# Side-chain replacements in a nanobody modelled against ribonuclease VapC

Target, ribonuclease VapC from unclassified Candidatus Bathyarchaeota (possibly one domain of it): MNQQTMILDSNVLIKLIVNEPNSEKARRRIREVIEENFSLYTIDIALAESLNALWKHVKLHRDLQKREAESAAKDLKELYDSLNVITTRELLDEAVETALTWDITVYDSLYVAAAKKLRATLYTADQKLYNVSKKIVSSELLT

Starting nanobody: DVQLQASGGGSVQAGGSLRLSCVASQNGAFRHRAGWYRQVPGSQRERVALIALLIGLYAGSVEGRFTISRDNAKNSIYLQMNNLKPEDSAVYYCRAQRDVAYWGQGTQVTVSS

Folding the sequences together gives this model.
Amino acid sequence: MNQQTMILDSNVLIKLIVNEPNSEKARRRIREVIEENFSLYTIDIALAESLNALWKHVKLHRDLQKREAESAAKDLKELYDSLNVITTRELLDEAVETALTWDITVYDSLYVAAAKKLRATLYTADQKLYNVSKKIVSSELLT
Amino acid sequence: DVQLQASGGGSVQAGGSLRLSCVASQNGAFRHRAGWYRQVPGSQRERVALIALLIGLYAGSVEGRFTISRDNAKNSIYLQMNNLKPEDSAVYYCRAQRDVAYWGQGTQVTVSS
Repeated sequence: MNQQTMILDSNVLIKLIVNEPNSEKARRRIREVIEENFSLYTIDIALAESLNALWKHVKLHRDLQKREAESAAKDLKELYDSLNVITTRELLDEAVETALTWDITVYDSLYVAAAKKLRATLYTADQKLYNVSKKIVSSELLT
Repeated sequence: DVQLQASGGGSVQAGGSLRLSCVASQNGAFRHRAGWYRQVPGSQRERVALIALLIGLYAGSVEGRFTISRDNAKNSIYLQMNNLKPEDSAVYYCRAQRDVAYWGQGTQVTVSS
């Protein structure tokens, strides 16, 4: 069976919920992969990372009101619940090896480890993560 | 095992509207891919609408006229069908899929000229 699989990082998840630069491109790409019957995954820490991005929109960037962030958090939970999720515990050995070998954070290495385990494409909006991950796993950068 | 119960079908004149509902027996049944299919006797079921990752996708023949929605609190999905045409007449089935697909029993929609 030739099921294609894509891992979404937290930067992509937040762009699907909050209108940021390239959110339209992210939605268009996700529509395409749904039509192609991709299996869609993320990792367990992506929810916390995405929630922290909402907090930054309110407290640091000041481009989102509290009520809007609460509504976005509800949507984010619903989005996360609609994805397949791999836990940090399931990825532990691969993630530690990847982080130490490639000098990236454990947080970033978890996405790479998930893509490696599933033979999946990592879809990220983070240029620095992409520059490393493309050397290890199939990777796609949202631009 | 998940059991899906579809309802809301009926007879309507062309140009009319109907709203289909599908309730699942287990919470979370519609979290992943969920959709509506339709079938005319003698033909294969065709996908009419799909909701995944908060995105609705539609068959070209119904785009702009039909809207799929989901209500997690009621463990339900819906299909709002507007500007109905005789060629929309079919049995409509709801579907929930994660690893395995679950189907509702179907609800008949009949659109007369």

## The site

The site spans two helical stretches of VapC and the residues just after them. One offers hydrophobic Ile30 and Ile34 beside charged Arg31 and Glu35. The other offers Leu79 among acidic Asp75, Glu78 and Asp81, followed by Ser82 and Leu83.

The nanobody covers this surface with CDR2 residues Ala52, Leu53, Leu54, Ile55 and Leu57, flanked by Arg31 and Arg33 of CDR1. Its framework Arg47 and Arg70 form salt bridges with target Glu35 and Glu78, respectively. Numbering is sequential along each chain, not by an antibody scheme, and both chains have an Arg31.

Every structure and binding effect here is a computed prediction, not a measurement. Each trial modifies the working design, the best nanobody up to that point, and is compared with it.

## Around the target's Ile30 to Glu35 helix

Trial 1, p.Ile55Arg + p.Arg98Glu, is predicted to impair binding severely and gives no reliable complex. The binder's Ile55 rests on target Ile30 and Ile34, while Arg98 in CDR3 has no stable contact. Putting a positive charge on hydrophobic surface near target Arg31 is a plausible cause, though the charge reversal at 98 may also contribute.

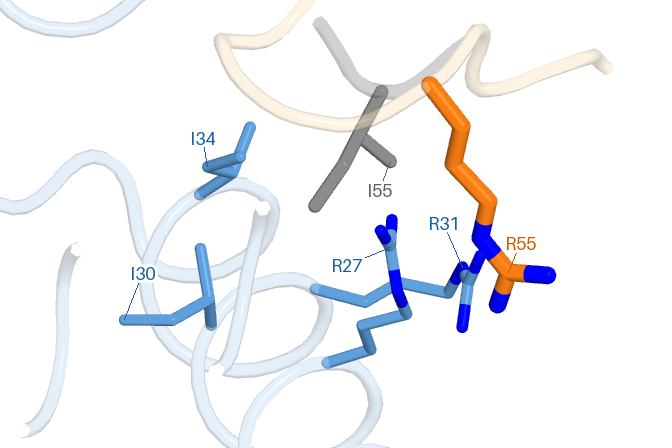
p.Ile55Arg laid onto the earlier pose, with the old side chain gray, the new one orange, and target Arg27, Ile30, Arg31 and Ile34 blue. Each close-up shows one of several predicted models, with close polar atoms joined by dashes; a bond that most other predictions lack is treated as absent in the text.

Trial 2 makes p.His32Phe + p.Leu57Phe and is predicted to improve binding. Where histidine only grazed the target, Phe32 packs against its Ser82, Leu83 and Asn84. Phe57 keeps the leucine's partners, target Arg31, Ile34 and Glu35. The binder's Gly56 backbone and Arg70 gain hydrogen bonds to target Arg31 and Ser82, respectively, while Ile55 leaves target Ile34. Fuller nonpolar packing may explain the gain, but neither replacement can be credited alone. Both enter the working design.

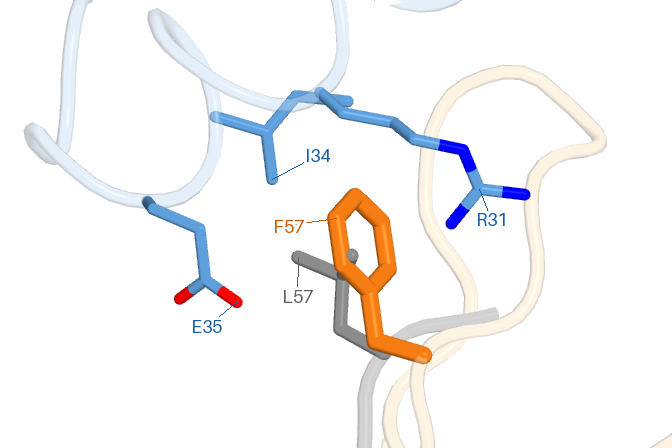
p.Leu57Phe beside target Arg31, Ile34 and Glu35.

With p.Arg31Lys + p.Ile55Pro, trial 3 is predicted to impair binding greatly, and no dependable pose emerges. The binder's Arg31 had hydrogen-bonded to the backbone of target Asp81 and Leu83, and Ile55 had lain against target Ile30 and Arg31. Lysine has fewer hydrogen-bond donors, and proline restricts the backbone and could distort CDR2. The trial cannot separate these effects.

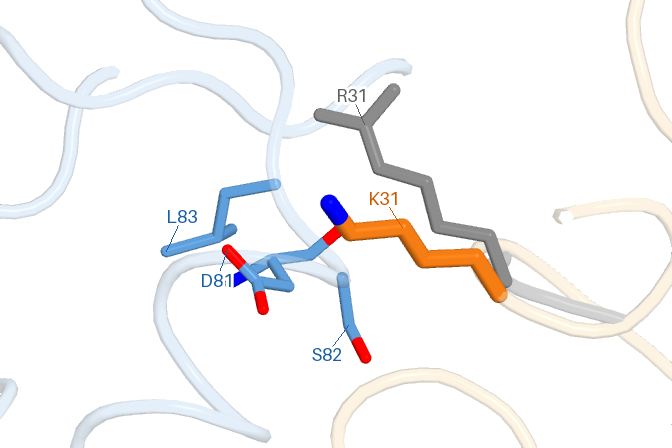
p.Arg31Lys laid onto the earlier pose, near target Asp81, Ser82 and Leu83.

For trial 4, p.Arg33Leu + p.Leu54Asn is predicted to impair binding sharply, leaving the placement uncertain. In the working design, Arg33 hydrogen-bonds to the backbone of target Ile34 and Phe38, which a leucine side chain cannot do. Leu54 packs against target Asp75, Glu78 and Leu79, and asparagine offers less nonpolar surface. Either loss could matter.

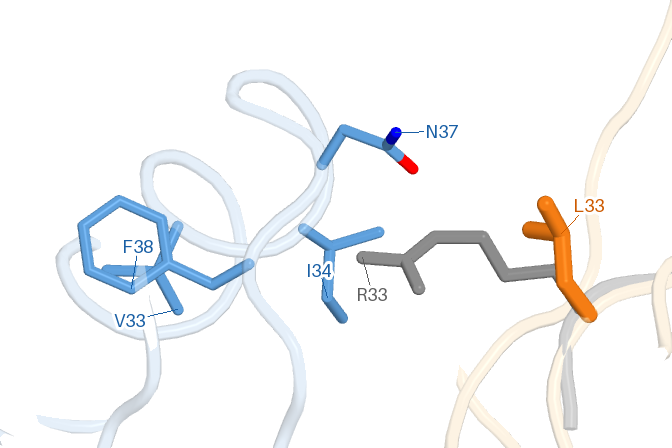
p.Arg33Leu laid onto the earlier pose, near target Val33, Ile34, Asn37 and Phe38.

Trial 5, p.Phe57Val, is predicted to leave binding about the same. Valine still reaches target Arg31, Ile34 and Glu35. The binder loses Gly56's hydrogen bond and Leu53's contact with target Ile34, but Ile55 returns to that residue and Arg33 bonds to target Asn37. An aromatic ring therefore seems optional at 57. The working design keeps Phe57.

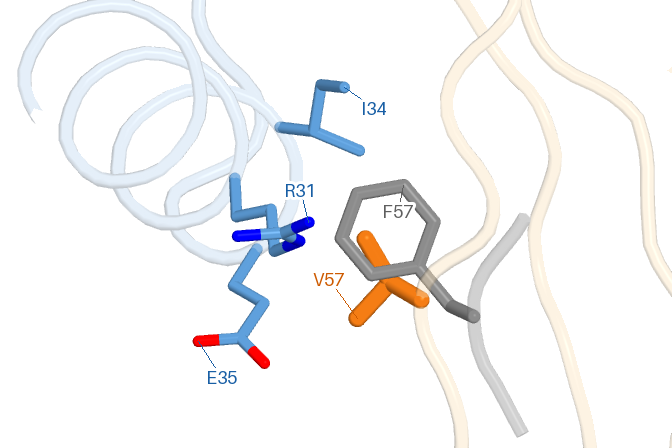
p.Phe57Val against target Arg31, Ile34 and Glu35.

## The central patch and the CDR1 arginines

In trial 6, p.Leu53Tyr + p.Phe57Arg is predicted to impair binding heavily, with no trustworthy pose. The binder's Leu53 sits centrally, among target Ile34, Leu40, Leu79, Ser82 and Leu83, where tyrosine's bulk and hydroxyl may not fit. Arginine at 57 could pair with target Glu35, but would also face target Arg31 and the nonpolar Ile34.

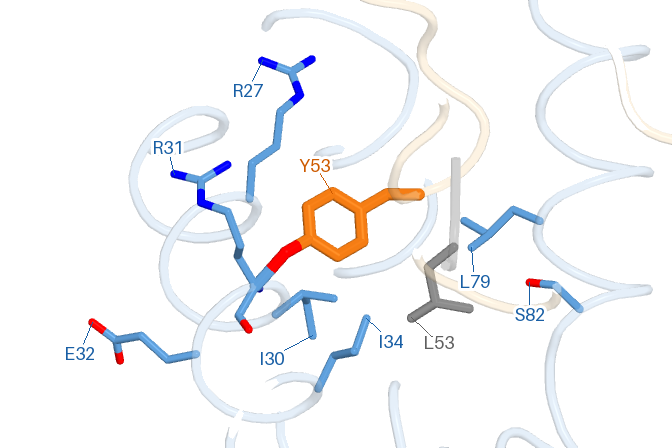
p.Leu53Tyr among target residues including Ile30, Ile34, Leu79 and Ser82.

Trial 7 combines p.Arg31Lys + p.Ile55Tyr and is predicted to impair binding. The binder's Lys31 packs on target Asp81 and Ser82 without arginine's hydrogen bonds. Tyr55 merely brushes the surface around target Ile30 and Arg31, where isoleucine had packed. The binder's Gly56 hydrogen bond and Arg70 salt bridge also disappear. The large ring may seat poorly, although the lysine confounds that reading.

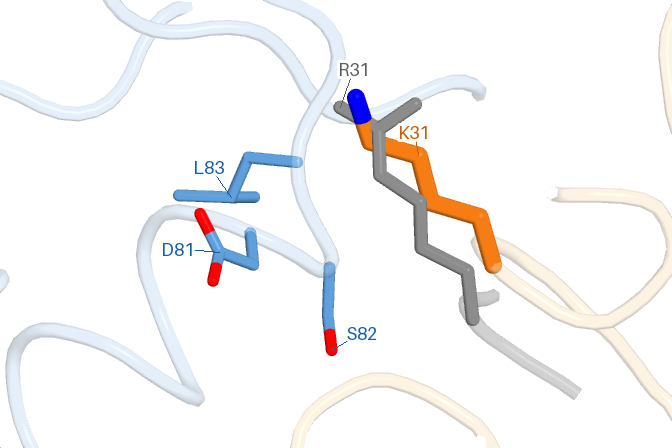
p.Arg31Lys next to target Asp81, Ser82 and Leu83.

The pair in trial 8, p.Arg33Lys + p.Gln97Arg, is also predicted to impair binding. Lys33 keeps the hydrogen bond to the backbone of target Ile34 and adds one to target Asn37, but loses the bond to target Phe38 and arginine's packing. The binder's residue 97 only skims target Asn37 either way. Arginine's broad, flat end may bridge this backbone better than lysine's single amino group, though the change is not isolated.

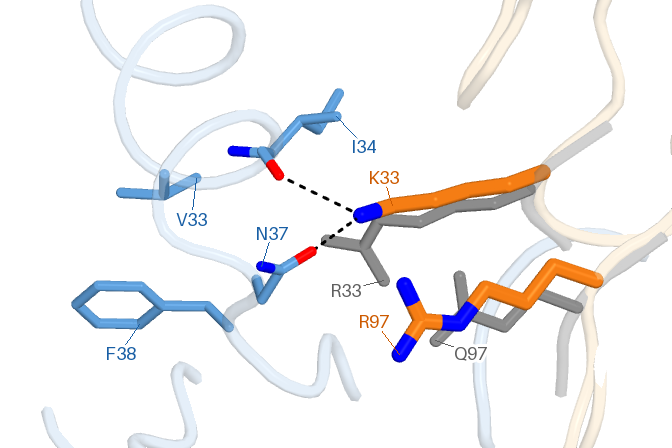
p.Arg33Lys + p.Gln97Arg with target Val33, Ile34, Asn37 and Phe38.

## CDR2 and the target's Asp75 to Asn84 stretch

Trial 9, p.Gly56Ala + p.Arg98Lys, is predicted to improve binding. Ala56 retains glycine's backbone hydrogen bond to target Arg31. Lys98 just reaches target Asn84, where arginine had no lasting partner, and the binder's Arg31 stops packing on target Asp81. These contacts do not explain the gain. Alanine might stiffen CDR2, but that is conjecture. Both replacements are carried forward.

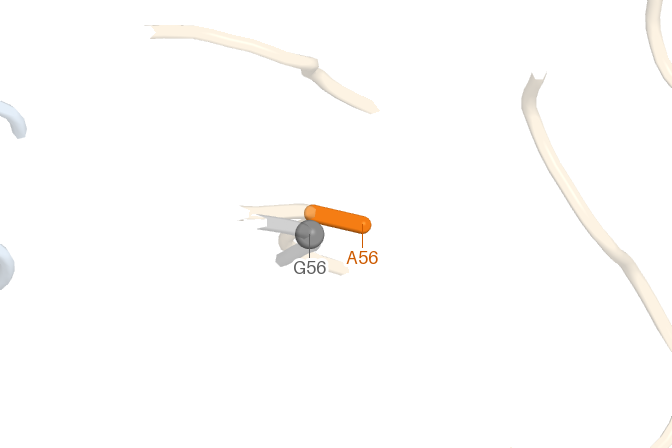
p.Gly56Ala, with no target residue close enough to be drawn.

On its own in trial 10, p.Leu54Ser is predicted to impair binding severely. Leucine had packed against target Asp75, Glu78 and Leu79, whereas serine makes only glancing contact with Glu78. Despite the surrounding acids, this spot seems to need a sizeable nonpolar side chain, which can cover the carbon atoms of those residues.

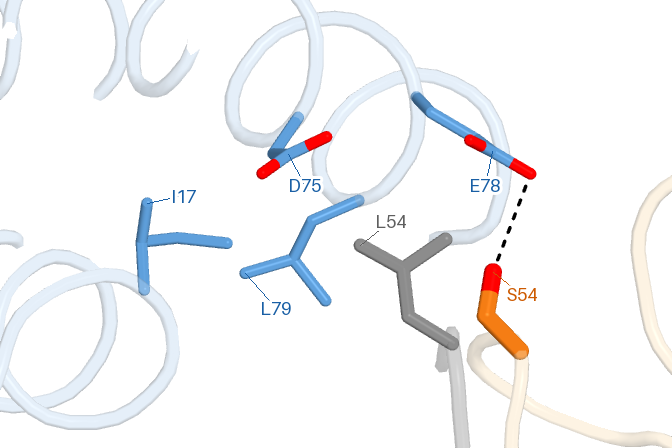
p.Leu54Ser near target Ile17, Asp75, Glu78 and Leu79.

Trial 11 introduces p.Ala52Tyr, which is predicted to improve binding. Alanine touched only target Ile34. Tyrosine keeps that contact, packs on target Ser82 and hydrogen-bonds to its backbone, while the binder's Arg31 picks up a bond to the backbone of target Leu83. The ring apparently fills spare room between the two helical stretches, with a polar partner available for its hydroxyl. Tyr52 joins the working design.

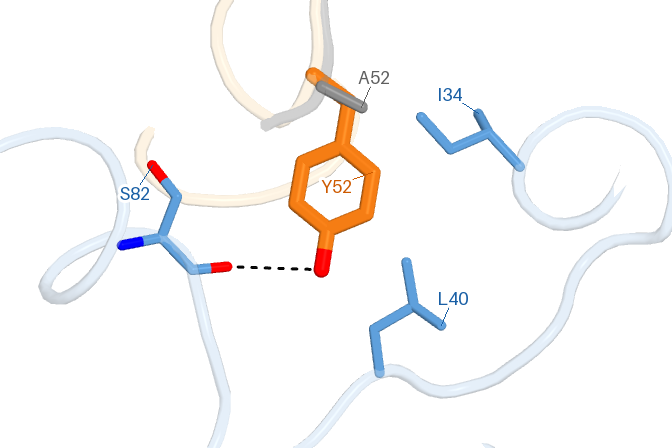
p.Ala52Tyr with target Ile34, Leu40 and Ser82.

In trial 12, p.Arg31Lys alone is predicted to leave binding essentially unchanged. The hydrogen bonds to the backbone of target Asp81 and Leu83 vanish, while the one from the binder's own backbone to target Ser82 remains. Arginine's extra bonds thus appear dispensable here. That points toward position 55 as the problem in trials 3 and 7, although those used an earlier working design. The binder keeps Arg31.

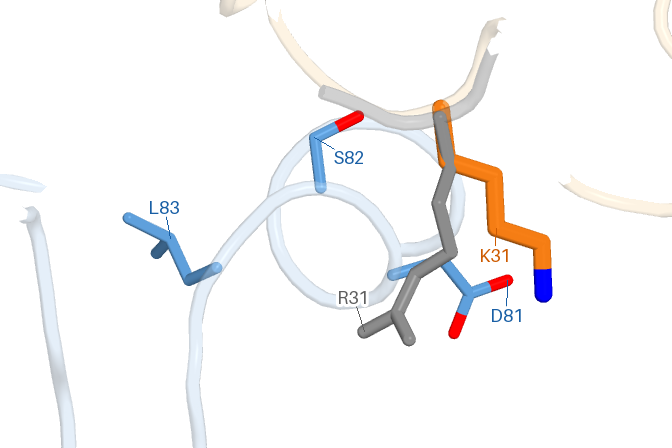
p.Arg31Lys alongside target Asp81, Ser82 and Leu83.

Trial 13, p.Leu54Asp, is predicted to impair binding drastically and yields no credible pose. The binder's Leu54 now lies against target Asp75 and Glu78. Aspartate would give up nonpolar surface, as serine did, and probably adds repulsion from both acids.

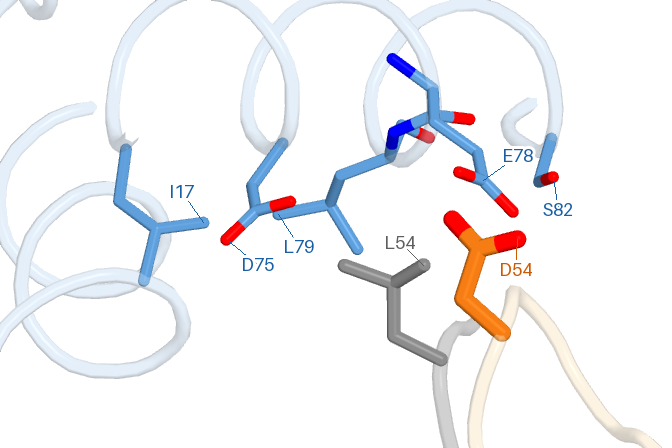
p.Leu54Asp laid onto the earlier pose, near target Ile17, Asp75, Glu78, Leu79 and Ser82.

## The rim near target Ser82 and Asn37

Trial 14 pairs p.Phe32Ser + p.Tyr52Ala and is predicted to impair binding greatly. Ser32 hydrogen-bonds to the backbone of target Ser82 but gives up phenylalanine's packing on target Ser82 and Leu83. Ala52 retains only target Ile34. The binder's Arg31 loses its hydrogen bonds, and added packing by Arg31, Leu53 and Leu54 does not compensate. Trial 11 suggests that removing tyrosine accounts for at least part of the loss.

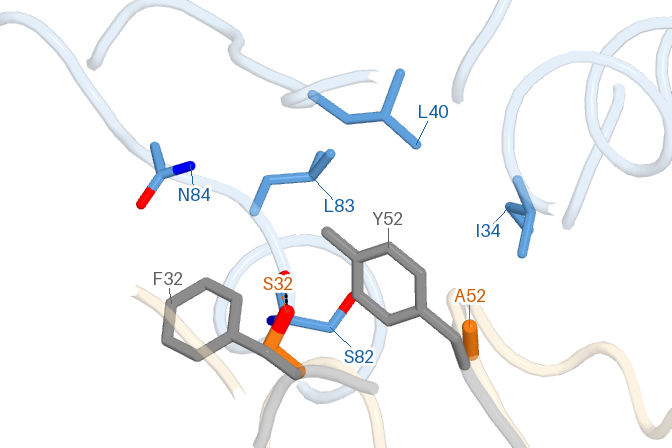
p.Phe32Ser + p.Tyr52Ala with target Ile34, Leu40, Ser82, Leu83 and Asn84.

With p.Arg33Glu + p.Tyr52Pro, trial 15 is predicted to impair binding severely, and the complex cannot be modelled with confidence. Glutamate cannot donate the hydrogen bonds that Arg33 makes to the backbone of target Ile34 and Phe38. Proline lacks tyrosine's reach toward target Ser82 and may bend CDR2. Either could undermine the pose.

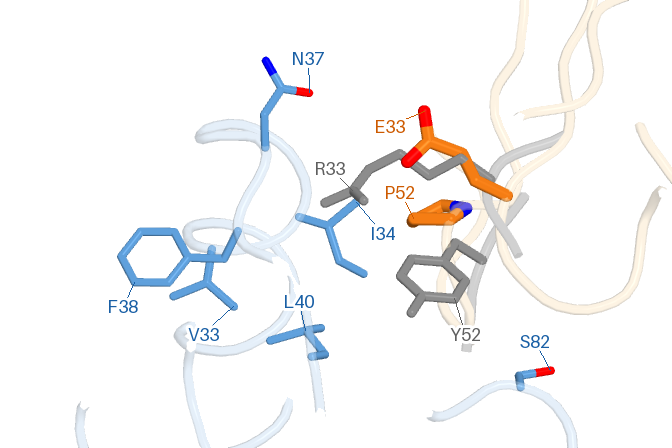
p.Arg33Glu + p.Tyr52Pro laid onto the earlier pose, near target Ile34, Asn37, Phe38 and Ser82.

Trial 16, p.Lys98Phe, is predicted to impair binding by a wide margin. Lysine only grazed target Asn84, and phenylalanine finds no stable partner. The larger changes are in CDR1: Arg31 loses its bond to target Leu83, and Arg33 loses its bond to target Phe38 and its packing on target Asn37. The effect may be indirect, through loop positioning or lost charge, but the contacts do not establish how.

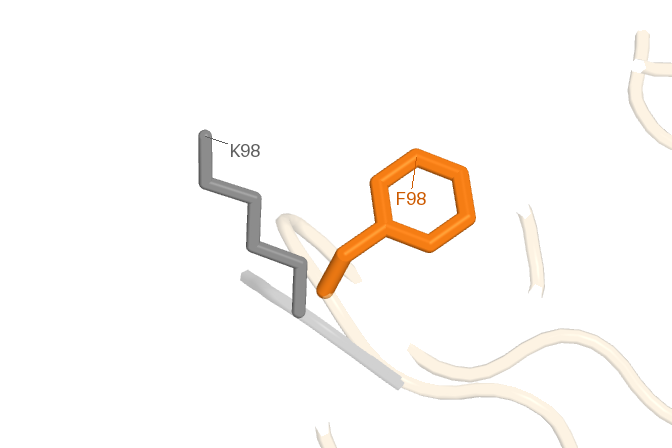
p.Lys98Phe with the old binder laid onto the new pose and no target residue near enough to draw.

In trial 17, p.Phe32Ser + p.Leu54Phe is predicted to impair binding. Phe54 adds target Ile17 and Leu79 to leucine's contacts, and the binder's Asn72 gains a hydrogen bond to target Glu78. However, Ser32 hardly meets target Ser82, the binder's Arg31 loses its bonds to target Asp81 and Leu83, and Arg33 stops packing on target Asn37. A loosened CDR1 may outweigh the new packing, so the value of Phe54 alone remains open.

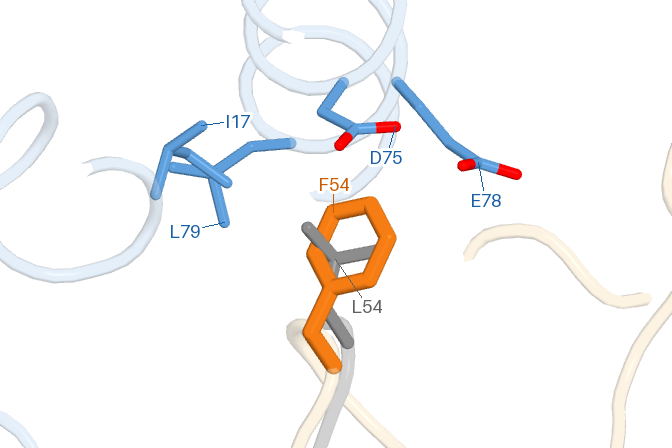
p.Leu54Phe among target Ile17, Asp75, Glu78 and Leu79.

Trial 18, p.Phe32Asn + p.Leu53Ile, is predicted to impair binding as well. Asn32 has only a faint contact with target Ser82 in place of the ring's packing. Ile53 keeps target Ile34, Leu79 and Leu83 and gains Ile30, but loses Leu40 and Ser82. The polar residue at 32, the altered branching at 53, or both could be responsible.

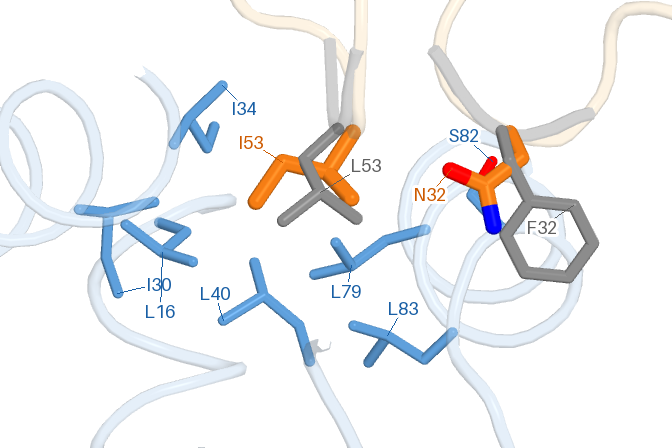
p.Phe32Asn + p.Leu53Ile with target residues including Ile30, Ile34, Leu40, Ser82 and Leu83.

## What this target wants from a binder

The best design overall comes from trial 11 and carries p.His32Phe + p.Ala52Tyr + p.Gly56Ala + p.Leu57Phe + p.Arg98Lys. It has a confidently modelled interface and is predicted to bind far better than the starting nanobody.

Final sequence: DVQLQASGGGSVQAGGSLRLSCVASQNGAFRFRAGWYRQVPGSQRERVALIYLLIAFYAGSVEGRFTISRDNAKNSIYLQMNNLKPEDSAVYYCRAQKDVAYWGQGTQVTVSS

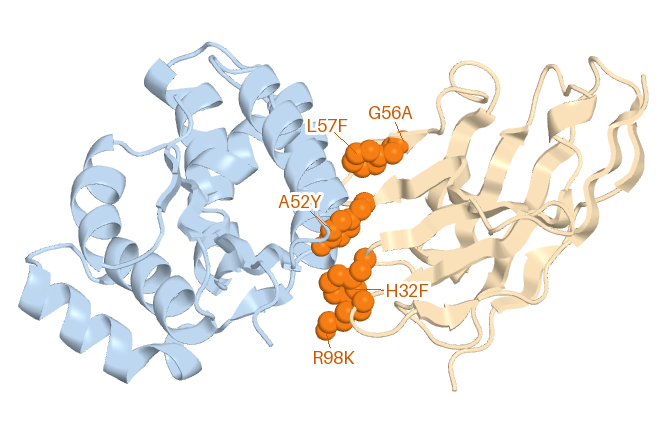
The final complex, with the target pale blue, the binder pale orange and side chains that differ from the start as orange spheres.

The predictions favor a hydrophobic CDR2 spanning the target's Ile30, Ile34, Leu40, Leu79 and Leu83. On the binder, the best-isolated preferences are tyrosine over alanine at 52, reaching target Ser82, and leucine over serine or aspartate at 54. Position 57 accepts phenylalanine or valine. Leu53 and Ile55 look worth keeping, though they were only changed alongside other positions.

The same caveat applies to Phe32, which covers target Ser82 and Leu83, and Arg33, which grips the backbone at target Ile34 and Phe38. The binder's position 31 tolerates arginine or lysine, and its Arg47 and Arg70 retain their salt bridges to target Glu35 and Glu78. Ala56 and Lys98 are favored as a pair, for unclear reasons.

The predictions argue against small polar or acidic side chains at 54 and phenylalanine at 98, despite how little that position touches the target. Less directly, they discourage proline or arginine in the CDR2 patch, tyrosine at 53 or 55, small polar residues at 32, and replacing Arg33.